User: What is the target?

Advisor: It is a sensor histidine kinase from Bradyrhizobium, possibly just one domain of it. The site in question is a patch of strands and loops that mixes hydrophobic and charged side chains.

User: The target sequence is: MLRSRVDWKCWPTVAHASLSFIRIDGVILEVLGMFRDELEKSSISVRAYIDEGLPELRGDRLQLQQVVFNLLRNGIDAMKDVHGRPRRLEISCRADDVEMLTTFRHCGGGSGTNTNDMNRLFDPLFTARDSGMSLGVLISRRIIEAHRGRISAERNEDCDLTIRLALPL

The starting binder, a nanobody numbered sequentially along its chain, is: EVQLVESGGGLVQAGGSLRLFCAASGFSPGILLAAWLRQAPGKRREWVALIRDDGSTQYADSVKDRFTISRDNAKNTVSLQMNSLKPEDTAIYFCARVDTDYQKLWGQGTQVTVSS

Co-folded model of the target and the binder:
């Protein structure tokens, strides 16, 4: 019996192409810096709860940077039309068990969806109909899955959207 | 269901050493990643050390140069050598791993107490 085709095709390619150990906290802070002026202009407060001394991830730094960029871009864009509520971006990052757990929460965003099915944000058919946001979300899911991680989304009462990443250490 | 079993904990005076061991309770395929974590009273569980299938290791800053993680591929076990122990190392120590089937395994922990 052959090993899974996904394992053979994905694993050797990722291992050869991304032989680097990545400080994910550094990636997060670097991308936040790219958005500094826009965050200030849009009056978005940022709260970061990033543990010190996190282990490095094995992966492709540019791909993971692209994920962080896409998620922050989407959160910022969702909050720009909201009035009467504080605009807040919250980021947490910690190592738990054998995974790096990172969350991106944006609060005060204008909900573009009236449904509770937040997992449709990662559905190619749903996101293809929403061209303003969909390509970055699809790319982010592919990158996370190529790193053998998981990505999910949920709505909560005090924030409009929470995106969770679990990446193996 | 296969679980991890930690051993080697106990009471030791500051400056002493302990060696922890982690084994599976039954058959487990190879190890992609193994880690040791610890939880001190009243604190959240924190990462301590990890070792990957390519042999690379990483350590939390608080234990770097004092602790050494290693694995025995023939016995499919993982160990943590803890030297120059300090009272702040007192915690329940847990092992965790991801096997080659991408299954996550964990143990119930072993107590390490460092007296001053």
């Amino acid at each position: 019996m052959l090993r899974s085709r996904v394992d053979w095709k994905c694993w050797p390619t990722v291992a050869h192409a991304s032989l680097s150990f990545i400080r994910i906290d550094g990636v997060i802070l670097e991308v936040l810096g790219m958005f500094r002026d826009e965050l200030e202009k849009s009056s978005i407060s940022v709260r970061a709860y990033i543990d010190e001394g996190l282990p490095e991830l094995r992966g492709d730094r540019l791909q993971l940077q692209q994920v962080v960029f896409n998620l922050l871009r989407n959160g910022i864009d969702a909050m720009k039309d909201v009035h009467g509520r504080p605009r807040r971006l919250e980021i947490s990052c910690r190592a738990d068990d054998v995974e790096m757990l990172t969350t991106f929460r944006h609060c005060g965003g204008g909900s573009g969806t009236n449904t509770n099915d937040m997992n449709r944000l990662f559905d190619p058919l749903f996101t293809a109909r929403d061209s303003g946001m969909s390509l970055g979300v699809l790319i982010s899911r592919r990158i996370i899955e190529a790193h053998r991680g998981r990505i999910s989304a949920e709505r909560n009462e005090d924030c409009d959207l929470t995106i969770r990443l679990a990446l193996p250490l | 269901e296969v679980q991890l079993v930690e051993s080697g904990g106990g009471l030791v005076q500051a400056g002493g050493s302990l060696r922890l061991f982690c084994a599976a309770s039954g058959f487990s395929p190879g190890i992609l990643l193994a880690a040791w974590l610890r939880q001190a009273p009243g604190k959240r569980r924190e990462w301590v050390a990890l070792i990957r299938d390519d042999g690379s290791t990483q350590y939390a800053d608080s234990v770097k140069d004092r602790f050494t993680i290693s694995r025995d591929n023939a016995k499919n076990t993982v160990s943590l050598q803890m030297n120059s122990l300090k009272p702040e190392d007192t915690a329940i120590y847990f092992c965790a791993r991801v096997d080659t089937d991408y299954q996550k395994l964990w143990g119930q922990g072993t107590q390490v107490t460092v007296s001053s």

Where do the answers come from?

Advisor: All structures and binding changes here are computed, not measured. Each candidate is compared with the reference, the best design so far. The first reference is the starting nanobody, which has no reliable predicted pose.

User: With D53E in the binder's CDR2, does it become less sticky toward the target?

Advisor: D53 has no dependable contacts to begin with, and yes, the candidate is predicted to be less sticky. Its pose is also uncertain, so contacts cannot explain why.

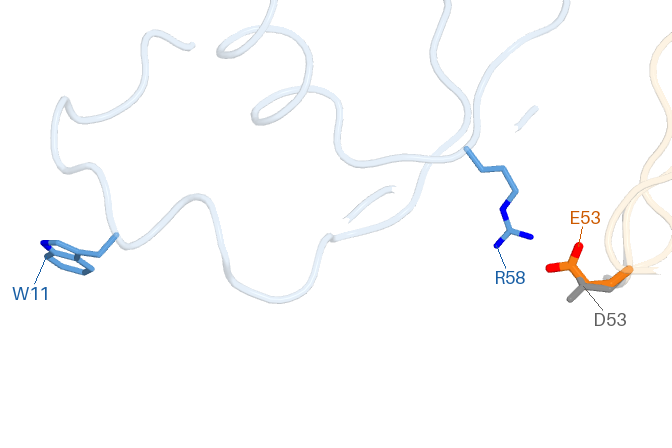
D53E near target W11 and R58, with the old side chain gray, the new one orange and target residues blue. Here and below, any dashes link polar atoms that lie close in one sampled model; the text goes by what most predictions agree on, which may be fewer bonds.

User: Binder L33, in CDR1, has no known partner either. Say what L33Y does to the interaction.

Advisor: It is predicted to loosen it. The larger aromatic side chain brings no settled pose, and the reference stays.

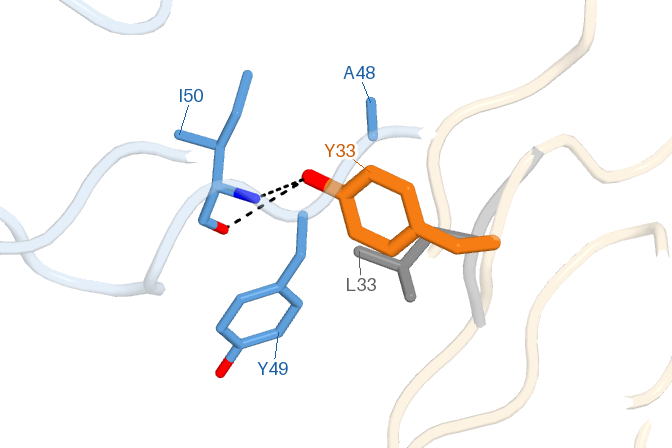
L33Y near target A48, Y49 and I50, with the old binder laid onto the new pose.

User: Should I expect L33V, at the same position, to boost binding?

Advisor: Yes, a boost is predicted. A defined pose appears, with binder V33 against target L169. A compact hydrophobic side chain seems to fit here better than leucine or tyrosine. This becomes the reference.

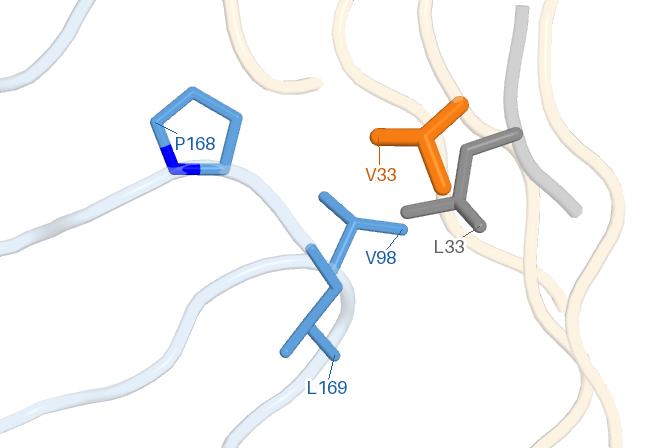
L33V with target V98, P168 and L169.

User: Binder D53 now forms a salt bridge with target R58, and binder A96 in CDR3 grazes target D97 and V98. Tell me plainly whether D53P/A96S helps or harms.

Advisor: It harms predicted binding badly, and the pose becomes unreliable. Proline removes the charge and constrains the backbone, but serine may share the blame.

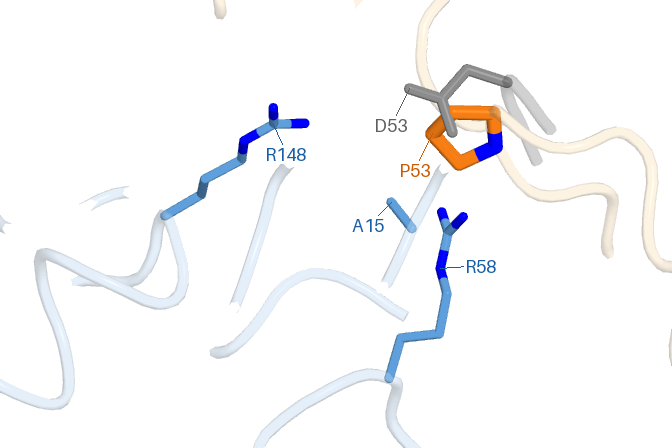
D53P with target A15, R58 and R148, the variant laid onto the earlier pose.

User: Binder S56, in CDR2, only brushes target F21. Does S56A make the binder less sticky?

Advisor: Yes, much less in the prediction, with no trustworthy pose left. So light a contact does not explain so large a drop.

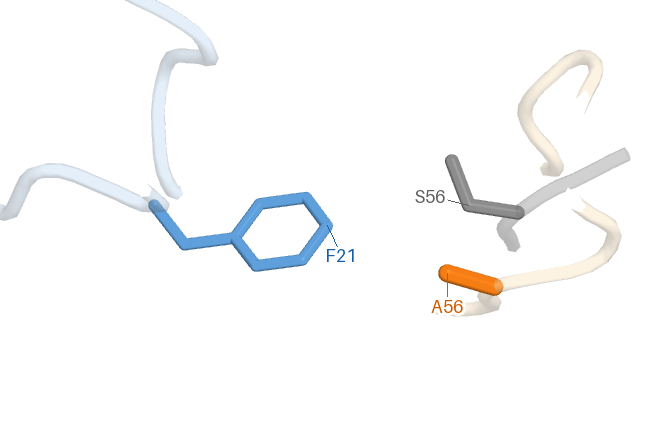
S56A beside target F21.

User: Binder Y102, in CDR3, rests against target W8 and R148. What does Y102G do to the interaction?

Advisor: It tightens the modelled interaction. Glycine makes no lasting contact, but binder L32 gains one with target P168, and binder R44 no longer sits near the like-charged target R94. Removing the ring may let the nanobody seat better. The reference now carries L33V/Y102G.

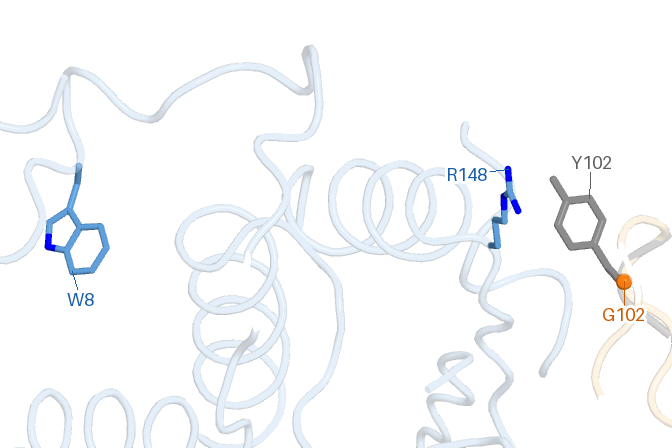
Y102G with target W8 and R148.

User: Binder D53 still pairs with target R58. Should I expect a boost from D53K?

Advisor: No, expect a steep decline and no dependable pose. Lysine puts a positive charge where an acid faced arginine, probably turning attraction into repulsion.

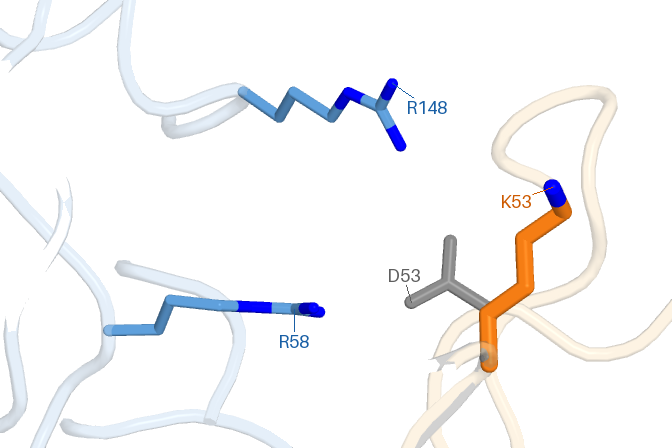
D53K with target R58 and R148, the variant laid onto the earlier pose.

User: In CDR2, binder L50 lies against target P55 and L169. Binder R52 touches target F21, L169 and the like-charged R58, and hydrogen-bonds to the backbone of target E56 and L169. Does L50Y/R52K help or harm?

Advisor: It harms predicted binding greatly, leaving the pose unresolved. Tyrosine may be too bulky, and lysine cannot reproduce arginine's spread of hydrogen bonds. Either could be responsible.

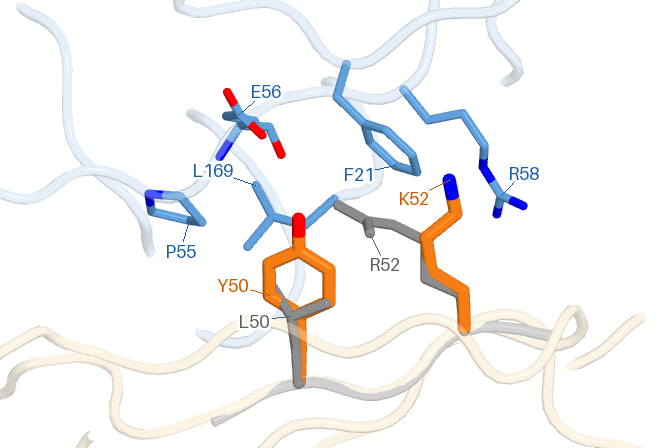
L50Y/R52K with target F21, P55, E56, R58 and L169, the variant laid onto the earlier pose.

User: Binder L50 has those same partners, and binder D54 forms a salt bridge with target R58. Is the L50T/D54E candidate less sticky?

Advisor: Yes, it is predicted to be far less sticky, without a clear pose. Threonine offers less hydrophobic surface and glutamate moves the charge outward, but their effects cannot be separated.

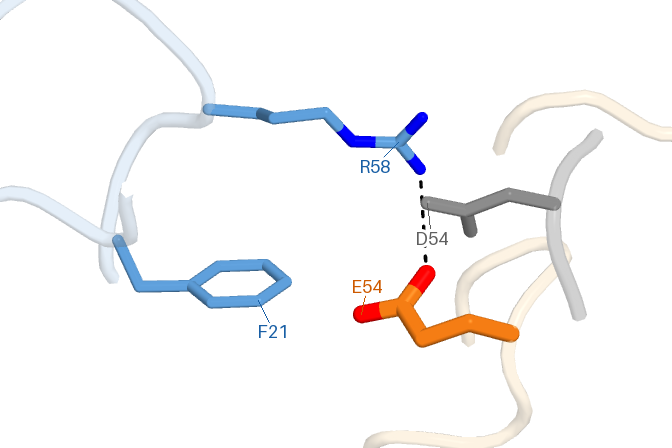
D54E with target F21 and R58.

User: Back at binder S56, with its faint touch on target F21, say what S56R does.

Advisor: It sharply loosens the computed interaction, and the pose is lost. A long positive side chain near target R58 could be unwelcome, though alanine's earlier drop suggests a sensitivity beyond size or charge.

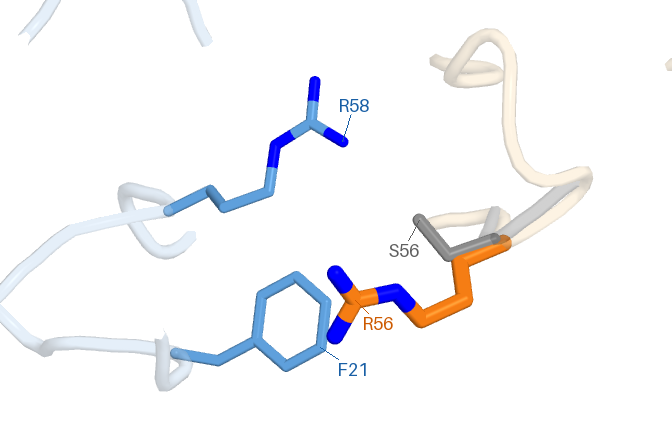
S56R with target F21 and R58, the variant laid onto the earlier pose.

User: Binder L32 contacts target R148 and P168, while binder L50 contacts target P55 and L169. Should I expect L32Y/L50I to boost binding?

Advisor: No, a large decline is predicted, with an uncertain pose. Tyrosine might crowd its neighbours, but this pair cannot show which substitution matters.

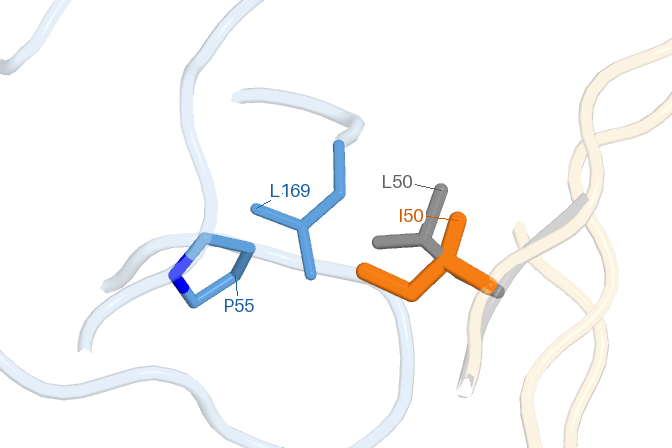
L50I with target P55 and L169, the variant laid onto the earlier pose.

User: Binder A34 just reaches target V98, and binder A96 just reaches target D97 and V98. Plainly, does A34L/A96M help or harm?

Advisor: It does heavy harm in the prediction, and no firm pose remains. Those light contacts may mark a space too tight for one or both larger side chains.

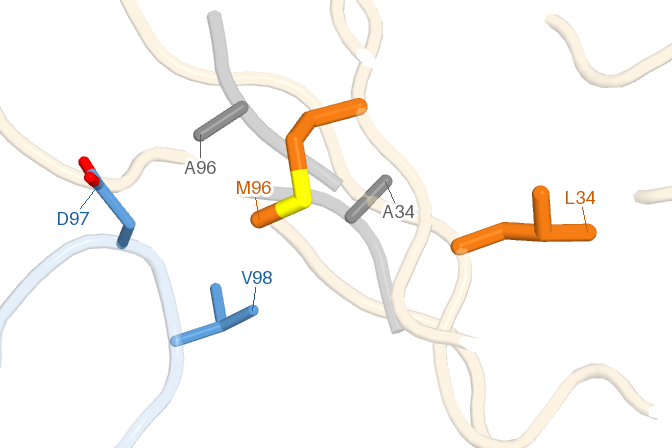
A34L/A96M with target D97 and V98.

User: Binder V33 sits against target L169. With V33L in the current reference, is the binder less sticky?

Advisor: Yes, less sticky as modelled. Leucine touches target V98 as well as L169, but binder L32 loses target R148 and P168, and binder R52 stops packing against target R58. Binder R44 and K104 also approach the like-charged target R94 and R150, respectively. The extra bulk seems to shift the whole fit, so valine stays.

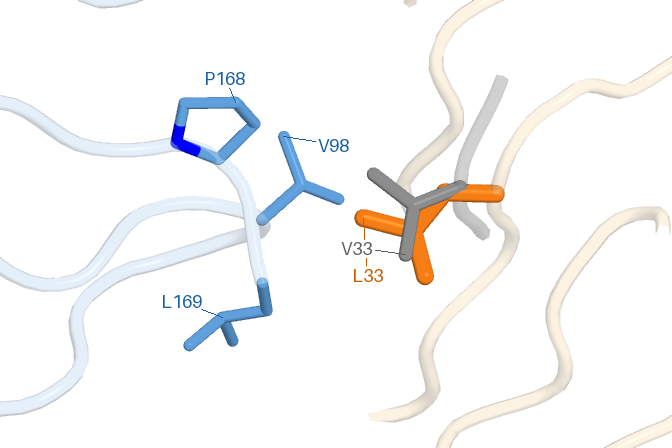
V33L with target V98, P168 and L169.

User: The binder's V98, in CDR3, touches the target's own V98. What does V98L do to the interaction?

Advisor: It is predicted to tighten it. Leucine keeps that contact and reaches target P168, while binder V33 gains target V98. Binder D53 switches its salt bridge from target R58 to R148, and binder R45 loses one with target D96. Fuller hydrophobic packing plausibly outweighs that loss. V98L joins the reference.

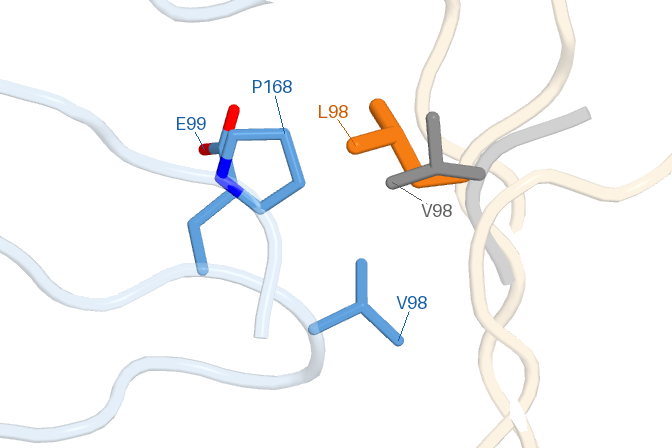
Binder V98L with target V98, E99 and P168.

User: Binder S28, in CDR1, has no consistent target contact. Should I expect a boost from S28T?

Advisor: No, expect essentially no change. Threonine makes no consistent contact either, and the reference keeps serine.

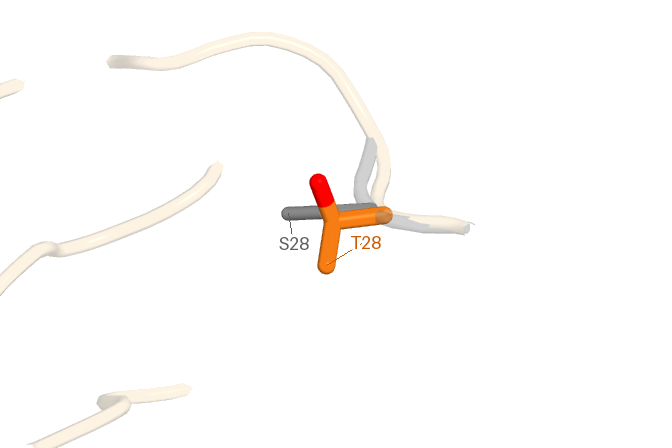
S28T, with no target residue close enough to draw.

User: Binder L50 lies against target P55 and L169, and binder S56 now packs against target F21. Tell me whether L50I/S56A helps or harms.

Advisor: It helps predicted binding and becomes the reference. Isoleucine keeps both partners, and alanine touches target F21 and R58. Binder Q58 gains contact with target F21 and binder A96 with target D97, while binder R52 loses its hydrogen bond to the target E56 backbone.

Neither substitution can take sole credit. Both appeared in much poorer candidates, S56A on its own, so their value probably depends on each other or on the intervening changes.

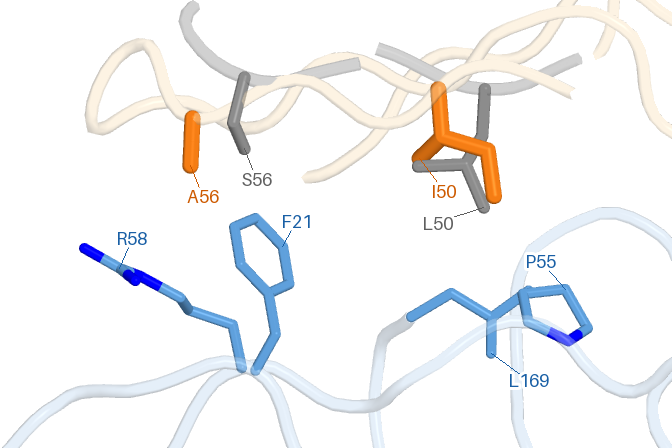
L50I/S56A with target F21, P55, R58 and L169.

User: Which design is best overall?

Advisor: The one carrying L33V/L50I/S56A/V98L/Y102G. It has a confident modelled interface and is predicted to bind far better than the start.

Its sequence is: EVQLVESGGGLVQAGGSLRLFCAASGFSPGILVAAWLRQAPGKRREWVAIIRDDGATQYADSVKDRFTISRDNAKNTVSLQMNSLKPEDTAIYFCARLDTDGQKLWGQGTQVTVSS

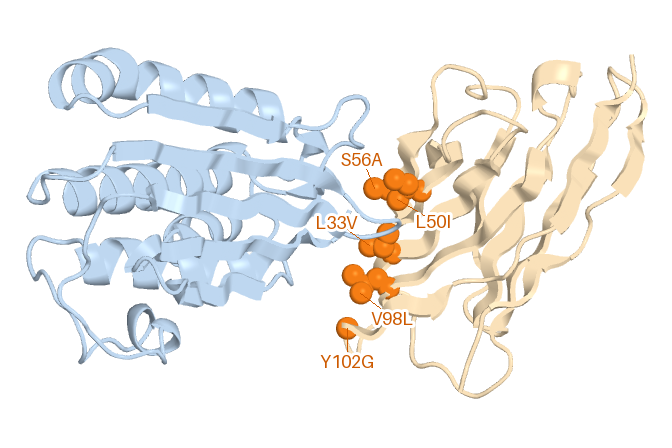
The whole final complex, target pale blue and binder pale orange, with side chains that differ from the start as orange spheres.

User: What does this target want from a binder?

Advisor: The predictions favor closely fitted aliphatic side chains over target P55, V98, P168 and L169, supplied by binder L32, V33, I50 and L98. Size matters: valine is preferred at binder position 33 and leucine at 98. Binder W47 also covers target P55, and binder A56 and Q58 meet target F21.

Around that core, they favor complementary charges. Binder D53 and D54 pair with target R148 and R58, respectively, binder R45 with target D97, and binder K104 with target D96 and E99. Binder R52 hydrogen-bonds to the backbone of target L169, and binder W106 to target D97. Not all of these were tested individually.

They disfavor positive side chains at binder positions 53 and 56, and larger ones at 33. Added bulk at binder 32, 34, 50 or 96 is suspect, though seen only in paired substitutions. At binder 102, they favor glycine over tyrosine, even though the ring touches the target.